User: The target is the YozE SAM-like domain-containing protein from Bacillota.
Target sequence: MSFYDWLQEFVDVNLPIGDFAKDAKADKTFPKNVSDWKALEQYIKTVNPQNPELEIIRNVFNYYLAEKNR
Starting binder sequence: SNKERVIGALNVIKEAAISMKEGKYEEAEKKIKEAEKKIEKVENKKTKEQLKKIVEIVKKGEKKKLNMIENLIALTPDDYPDNLLEELLKLGEN
Everything discussed here, structures and effects on binding alike, is computed by models, and no experiment has tested any of it. Consider the double mutant Ile57 to Leu and Thr76 to Gly. Does it raise, lower, or preserve predicted binding to the target?

Reply: Lowers it, by a large predicted margin, so the starting design remains the working design. Ile57, in the binder's helix 3, has no steady target contact before or after. Thr76, in the loop after helix 4, only grazes the target's Leu15, and Gly76 loses even that. Nearby, the binder's Pro77 and Tyr80 lose their packing on the target's Ile56 and Pro16. Glycine has no side chain to offer Leu15, which may contribute, but the two mutations are not separated.

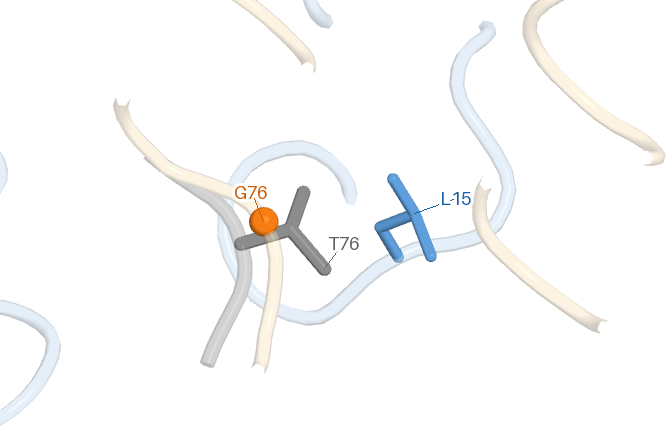
Close-up of Thr76 to Gly near the target's Leu15, with the old side chain in gray, the new one in orange and the target in blue. Each close-up shows one of several predicted models, with close polar atoms joined by dashes; the text follows the consensus of the predictions, so the two can differ.

User: Is the triple mutant Lys65 to Thr, Leu84 to Phe and Glu87 to Ser deleterious to predicted binding?

Reply: Yes, strongly deleterious in the predictions; the working design is unchanged. Lys65, in helix 4, has no steady contact to lose. In helix 5, Leu84 lightly touches the target's Leu15, while Glu87 packs on Val13, Asn14 and Leu15 and its side chain hydrogen-bonds to Asn14's backbone. The model finds no reliable placement for the mutant, so its new contacts can't be described. Serine is shorter than glutamate, and probably can't cover the same surface.

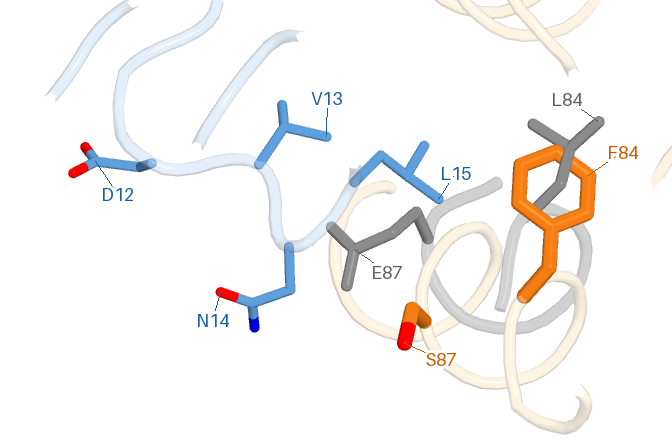
Close-up of Leu84 to Phe and Glu87 to Ser, laid onto the earlier design's pose, beside the target's Asp12, Val13, Asn14 and Leu15.

User: Which better describes the Leu84 to Ala, Glu87 to Ala mutant: a stronger predicted binder than the working design, or a weaker one?

Reply: A much weaker one, as modelled, so it is set aside. Both mutations trim helix 5 where it meets the target's Val13, Asn14 and Leu15. The mutant's position on the target is again uncertain. Alanine is small and nonpolar, so it can't replace Glu87's side-chain hydrogen bond, a likely part of the loss. How much Leu84 matters remains unresolved.

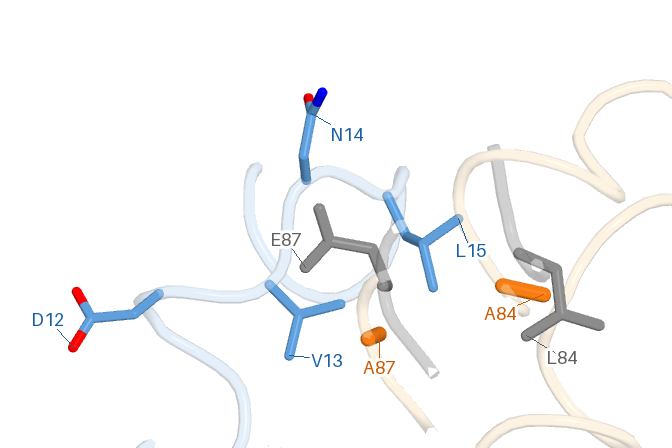
Close-up of Leu84 to Ala and Glu87 to Ala, beside the target's Asp12, Val13, Asn14 and Leu15.

User: What's the predicted binding verdict on Lys21 to Asp, Met68 to Tyr and Glu70 to Asp together?

Reply: Unfavorable: much weaker predicted binding, and the working design stands. Lys21, in helix 1, sits near the target's Arg70, a like charge. In helix 4, Met68 packs on Phe10, and Glu70 lies near Glu67, another like charge. Asp21 would put an opposite charge near Arg70, which sounds helpful, yet the mutant has no dependable pose. The contacts don't explain the result, and no single mutation can be blamed.

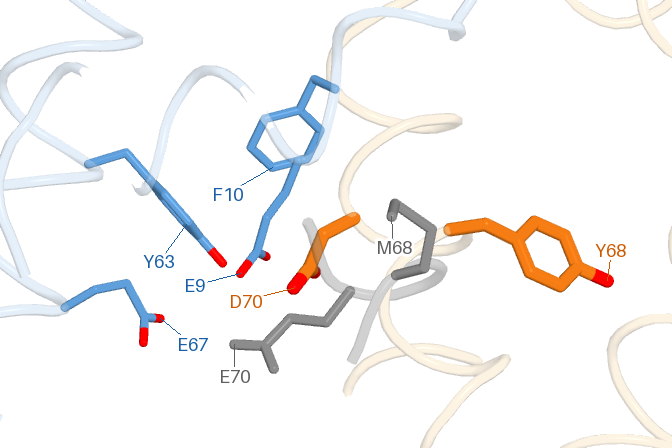
Close-up of Met68 to Tyr and Glu70 to Asp, laid onto the earlier design's pose, with the target's Glu9, Phe10, Tyr63 and Glu67.

User: Consider Glu70 to Arg, Leu72 to Val, Asn83 to Leu and Glu87 to Pro. Does this mutant raise, lower, or preserve predicted binding?

Reply: Lowers it greatly, according to the model; nothing is carried forward. Glu70 starts near the target's Glu67, and Leu72, also in helix 4, packs on Phe10 and Val13. In helix 5, Asn83 brushes Asn14 and Leu15, while Glu87 holds its contacts with Val13, Asn14 and Leu15. No trustworthy pose emerges for the mutant. Proline can't supply Glu87's side-chain hydrogen bond, one plausible factor among four changes.

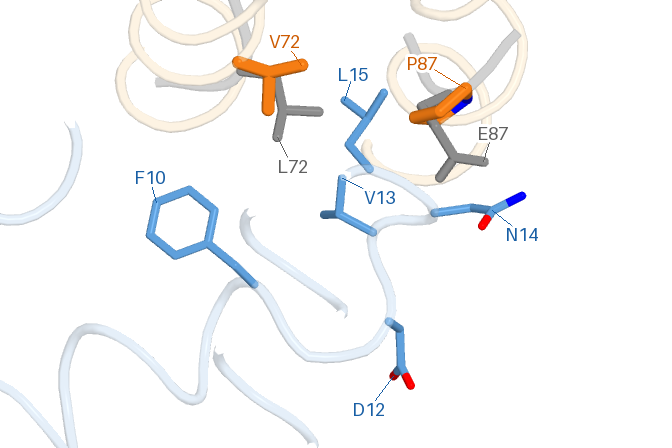
Close-up of Leu72 to Val and Glu87 to Pro, with the target's Phe10, Asp12, Val13, Asn14 and Leu15.

User: Is the double mutant Leu75 to Lys and Tyr80 to Ile deleterious to predicted binding?

Reply: Yes, severely so in the predictions, and the working design stays. Leu75, near the end of helix 4, packs on the target's Trp6, Phe10, Ile17, Val60 and Tyr63. Tyr80, in the following loop, packs on Pro16. The mutant adopts a different pose, in which neither Lys75 nor Ile80 keeps a steady contact. A charged lysine probably suits that largely greasy, aromatic surface poorly, though the share due to Ile80 is unknown.

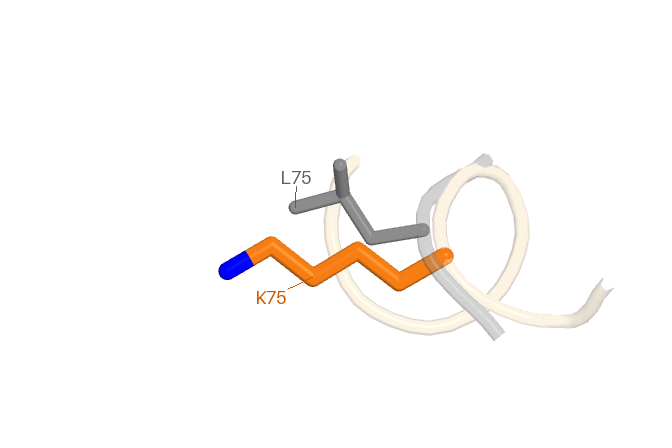
Close-up of Leu75 to Lys, with the old binder laid onto the new pose and no target residue near enough to draw.

User: Which better describes the Lys21 to Arg, Asp79 to Glu, Asn83 to Thr mutant: a stronger predicted binder than the working design, or a weaker one?

Reply: A stronger one, as computed, so all three mutations enter the working design. Arg21 keeps its positive charge near the target's Arg70, and Glu79, in the loop, touches nothing steadily, as before. Thr83 turns Asn83's light touch into packing on Leu15. Elsewhere, Glu70 moves from Glu67's vicinity to pack on Tyr63, Asn71 trades a hydrogen bond to Tyr63 for one to Glu67, and Ala74's backbone hydrogen-bonds to Asn59, while Leu75 loses Phe10. Threonine's methyl group may suit Leu15, but credit can't be divided.

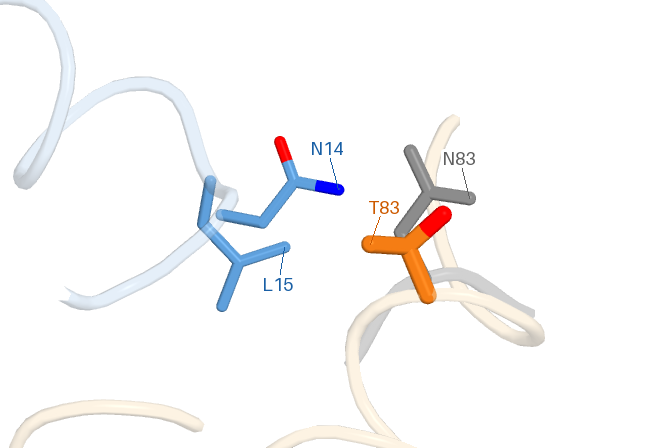
Close-up of Asn83 to Thr, with the target's Asn14 and Leu15.

User: What's the predicted verdict on Glu70 to Leu, Leu75 to Met, Thr76 to Arg and Glu87 to Ala?

Reply: Unfavorable: far weaker predicted binding, so the working design holds. There, Glu70 packs on and hydrogen-bonds to the target's Tyr63 and forms a salt bridge with Arg70. Leu75 packs on Trp6, Ile17, Asn59, Val60 and Tyr63; Thr76 on Leu15; Glu87 on Val13, Asn14 and Leu15. The mutant's pose is too uncertain to read. Leu70 can't pair with Arg70's charge, a likely cost, but the four changes are inseparable.

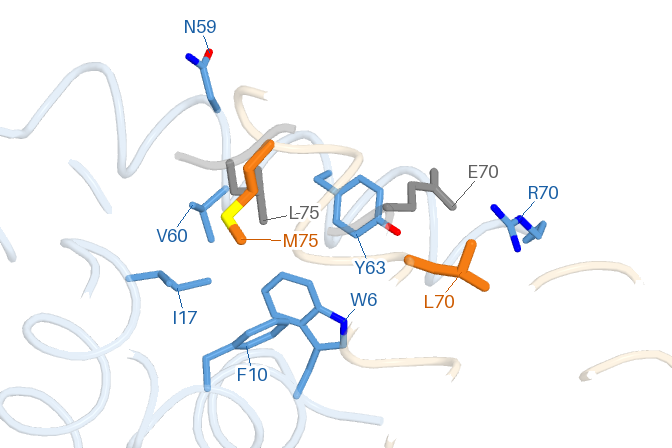
Close-up of Glu70 to Leu and Leu75 to Met, around the target's Trp6, Phe10, Ile17, Asn59, Val60, Tyr63 and Arg70.

User: Consider Asn71 to Gln with Leu75 to Ile. Does the pair raise, lower, or preserve predicted binding?

Reply: Preserves it, near enough, in the predictions; the working design is kept. In helix 4, Asn71 packs on the target's Phe10 and hydrogen-bonds to Glu67. Gln71 packs on Phe10 and Tyr63 and hydrogen-bonds to Trp6 instead. Ile75 gives up Trp6, Asn59 and Val60 but regains Phe10, keeping Ile17 and Tyr63. Glu70 again sits near Glu67 and no longer packs on Tyr63. Gains and losses may roughly cancel.

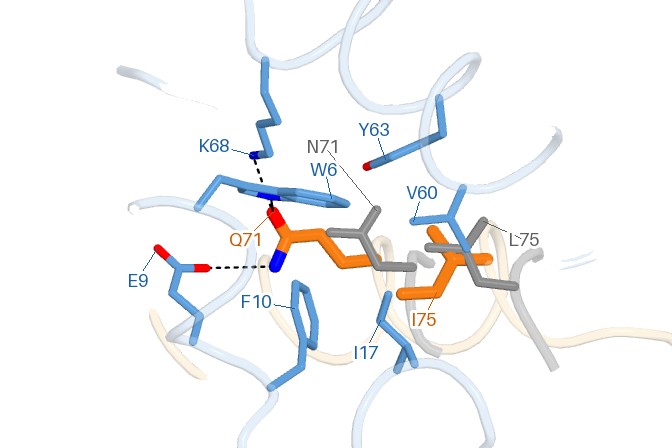
Close-up of Asn71 to Gln and Leu75 to Ile, among target residues including Trp6, Phe10, Ile17, Val60 and Tyr63.

User: Is the Glu70 to Gln, Ala74 to Leu, Tyr80 to Phe, Glu87 to Arg mutant deleterious to predicted binding?

Reply: Yes, by a wide predicted margin, and it is dropped. Glu70 contacts the target's Tyr63 and Arg70; Ala74 packs on Tyr63, with its backbone hydrogen-bonded to Asn59; Tyr80 packs on Pro16; Glu87 packs on Val13, Asn14 and Leu15. The model can't place the mutant with confidence. Gln70 is neutral, so it would lose the charge pairing with Arg70, but any of the other three changes could matter too.

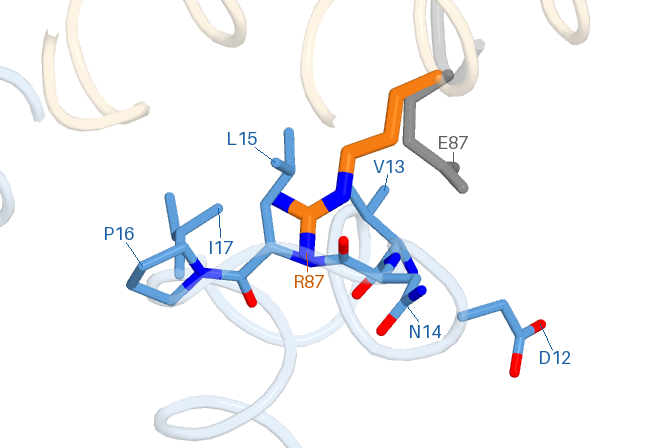
Close-up of Glu87 to Arg, laid onto the earlier design's pose, with target residues including Val13, Asn14, Leu15 and Pro16.

User: Which better describes the Glu43 to Leu, Glu62 to Asp, Asn67 to Ala, Asn71 to Ala mutant: a stronger predicted binder than the working design, or a weaker one?

Reply: Stronger, by prediction, and all four mutations are carried forward. Positions 43 and 62 lie in loops without steady contacts. In helix 4, residue 67 shifts from grazing the target's Arg70 to grazing Tyr63. Ala71 packs on Phe10 and Tyr63, and its backbone hydrogen-bonds to Tyr63, replacing Asn71's bond to Glu67. Arg21 now forms a salt bridge with Glu67, and Glu22 one with Arg70. Ala74's bond to Asn59 and Leu75's packing on Ile17 disappear. The new charge pairs may help, but the mutations aren't isolated.

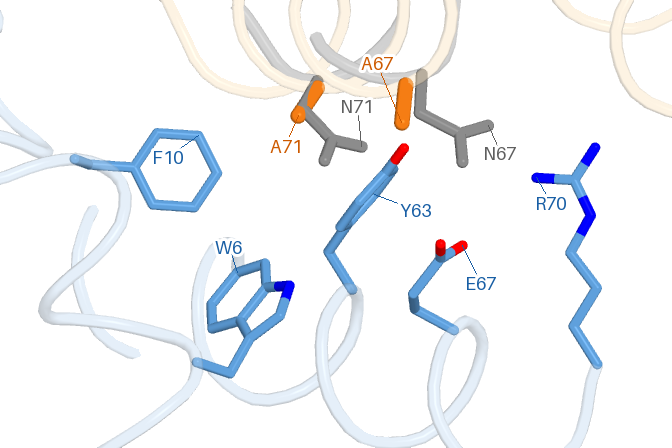
Close-up of Asn67 to Ala and Asn71 to Ala, with the target's Trp6, Phe10, Tyr63, Glu67 and Arg70.

User: What's the predicted verdict on Met68 to Leu plus Leu72 to Asn?

Reply: Unfavorable: predicted binding is much weaker, and the working design remains. Both residues pack on the target's Phe10 from helix 4, and both replacements still do. Asparagine's polar side chain is probably a poorer partner for an aromatic ring than leucine's, yet the surviving contacts don't account for so large a drop.

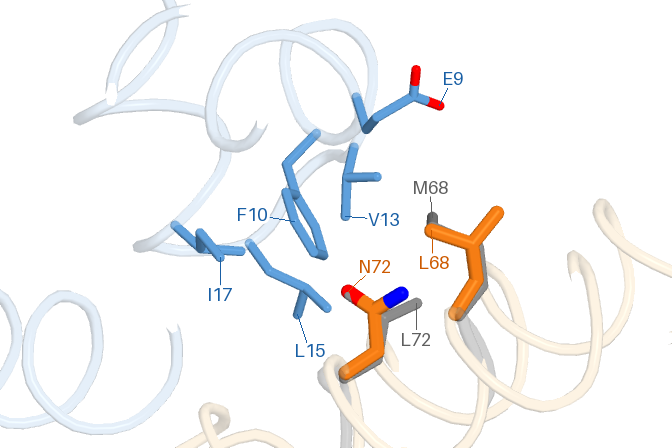
Close-up of Met68 to Leu and Leu72 to Asn, with the target's Glu9, Phe10, Val13, Leu15 and Ile17.

User: Consider Ala71 to Leu with Tyr80 to Ile. Does it raise, lower, or preserve predicted binding?

Reply: Lowers it sharply, in the model's estimate, so neither mutation is kept. Leu71 still packs on the target's Phe10 and Tyr63 and adds Trp6, but the backbone hydrogen bond to Tyr63 goes. Ile80 still packs on Pro16. Meanwhile Glu22 and Glu70 both lose their salt bridges with Arg70. Losing those charge pairs may outweigh the added greasy contact.

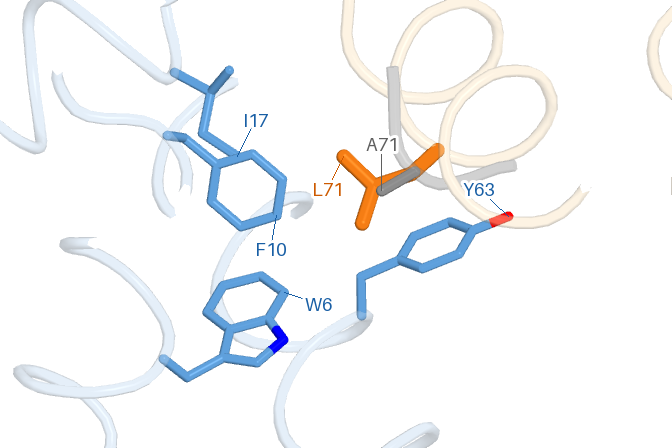
Close-up of Ala71 to Leu, with the target's Trp6, Phe10, Ile17 and Tyr63.

User: Is the Ile18 to Leu, Leu75 to Ile mutant deleterious to predicted binding?

Reply: Yes, plainly though not drastically, by prediction; the working design stays. Residue 18, in helix 1, merely grazes the target's Arg70 either way. Ile75 exchanges Asn59 for Ile17 while keeping Val60 and Tyr63. Tyr80 gains packing on Leu15, but Glu22's salt bridge with Arg70 is lost, a plausible cost. Which mutation causes it is unclear.

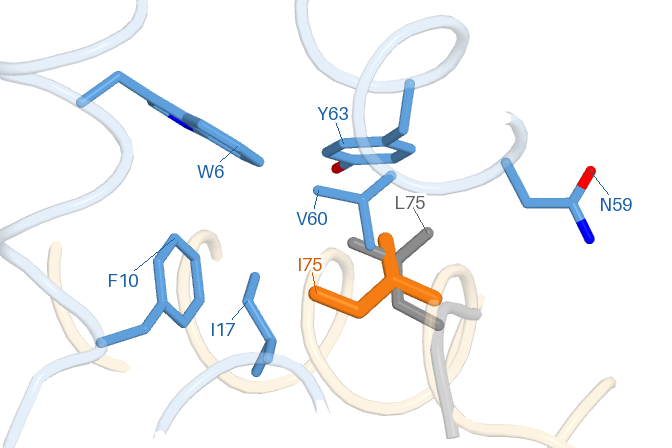
Close-up of Leu75 to Ile, with the target's Trp6, Phe10, Ile17, Asn59, Val60 and Tyr63.

User: Which better describes the Glu22 to Ile, Pro77 to Val mutant: a stronger predicted binder than the working design, or a weaker one?

Reply: A weaker one, by a clear predicted margin, so it isn't adopted. Glu22, in helix 1, pairs with the target's Arg70, and Pro77, in the loop after helix 4, packs on Ile56. Neither replacement makes a steady contact, though Tyr80 gains Leu15. Isoleucine has no charge to offer Arg70, which probably hurts; Val77's share is unknown.

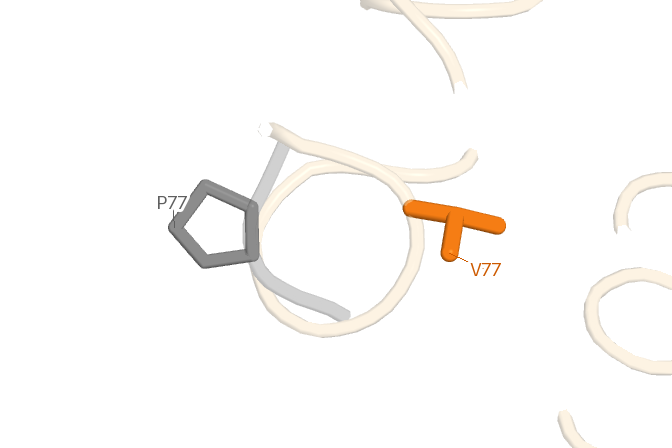
Close-up of Pro77 to Val, with the old binder laid onto the new pose and no target residue near enough to draw.

User: What's the predicted verdict on Asn44 to Lys and Pro81 to Val?

Reply: Favorable: stronger predicted binding, and both mutations join the working design. Residue 44 sits in a loop and residue 81 in helix 5, and neither has a steady target contact before or after. The contacts therefore offer no explanation, and the gain can't be assigned to either one.

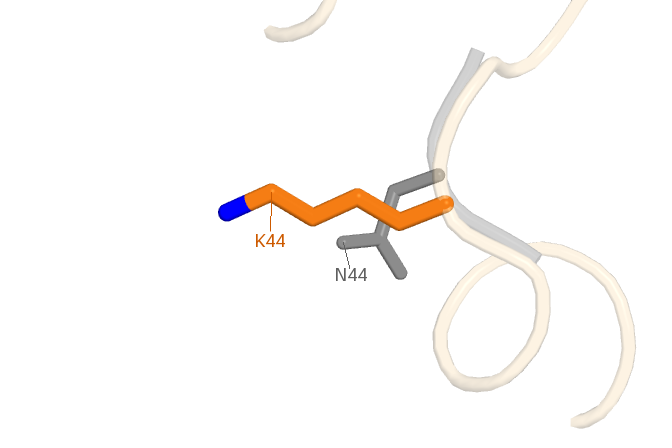
Close-up of Asn44 to Lys, with no target residue near enough to draw.

User: Consider Glu70 to Trp, Ala71 to Phe and Glu87 to Ala. Does this mutant raise, lower, or preserve predicted binding?

Reply: Lowers it heavily, as modelled, leaving the working design intact. Glu70 pairs with the target's Arg70 and hydrogen-bonds to Tyr63; Ala71 packs on Phe10 and Tyr63; Glu87 packs on Val13, Asn14 and Leu15 and hydrogen-bonds to Asn14's backbone. The mutant has no clear pose. Trp70 is bulky and uncharged, so it probably can't replace Glu70's pairing, though the other changes may contribute.

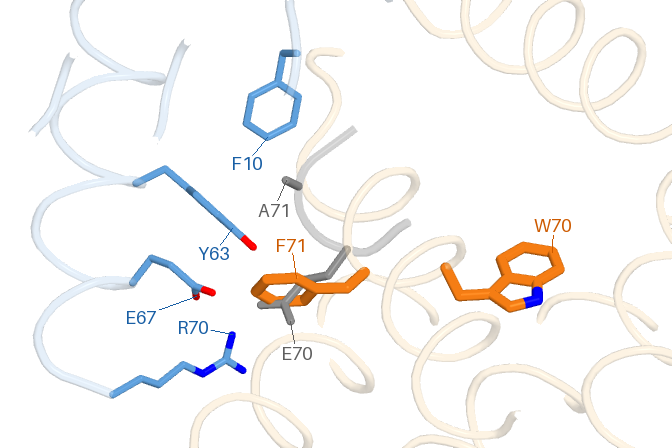
Close-up of Glu70 to Trp and Ala71 to Phe, laid onto the earlier design's pose, with the target's Phe10, Tyr63, Glu67 and Arg70.

User: Which design ends up best?

Reply: The one carrying Asn44 to Lys and Pro81 to Val on top of the earlier accepted mutations. It is predicted to bind far better than the start.
Final binder sequence: SNKERVIGALNVIKEAAISMREGKYEEAEKKIKEAEKKIEKVLKKKTKEQLKKIVEIVKKGDKKKLAMIEALIALTPDEYVDTLLEELLKLGEN

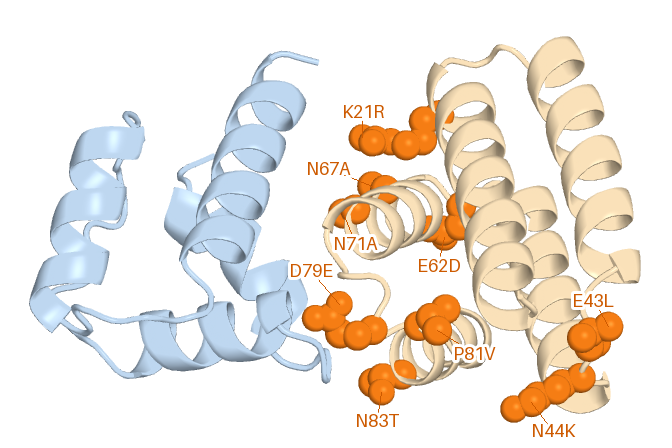
The whole final complex, with the target in pale blue, the binder in pale orange and the side chains changed from the start as orange spheres.

User: So what does this target want from a binder?

Reply: The predictions favor a helix 4 that lays greasy side chains on the target's aromatic patch. Met68 and Leu72 pack on Phe10, and Leu75 on Val60 and Tyr63. At 75, lysine and methionine appear only in much weaker mutants, while isoleucine is neutral in one pairing and worse in another. Small alanines fit at 71 and 74; larger residues there mostly accompany losses, although Gln71 is tolerated in one pair.

Around that patch, charge matters. The predictions favor glutamate at 22 and 70 to pair with the target's Arg70, and arginine at 21 to pair with Glu67. Every replacement tried at 70 falls in a much weaker mutant, even aspartate, which keeps the charge.

At the edge, Glu87 covers Val13, Asn14 and Leu15, and every mutant lacking it is predicted far weaker, always alongside other changes. Thr83 and Thr76 suit Leu15, Pro77 meets Ile56, and Tyr80 meets Pro16.

What to avoid, then, is a charge facing the greasy patch, the loss of the acids at 22, 70 and 87, and bulk at 71 or 74. Because the mutations came in groups, these remain leanings, not isolated effects.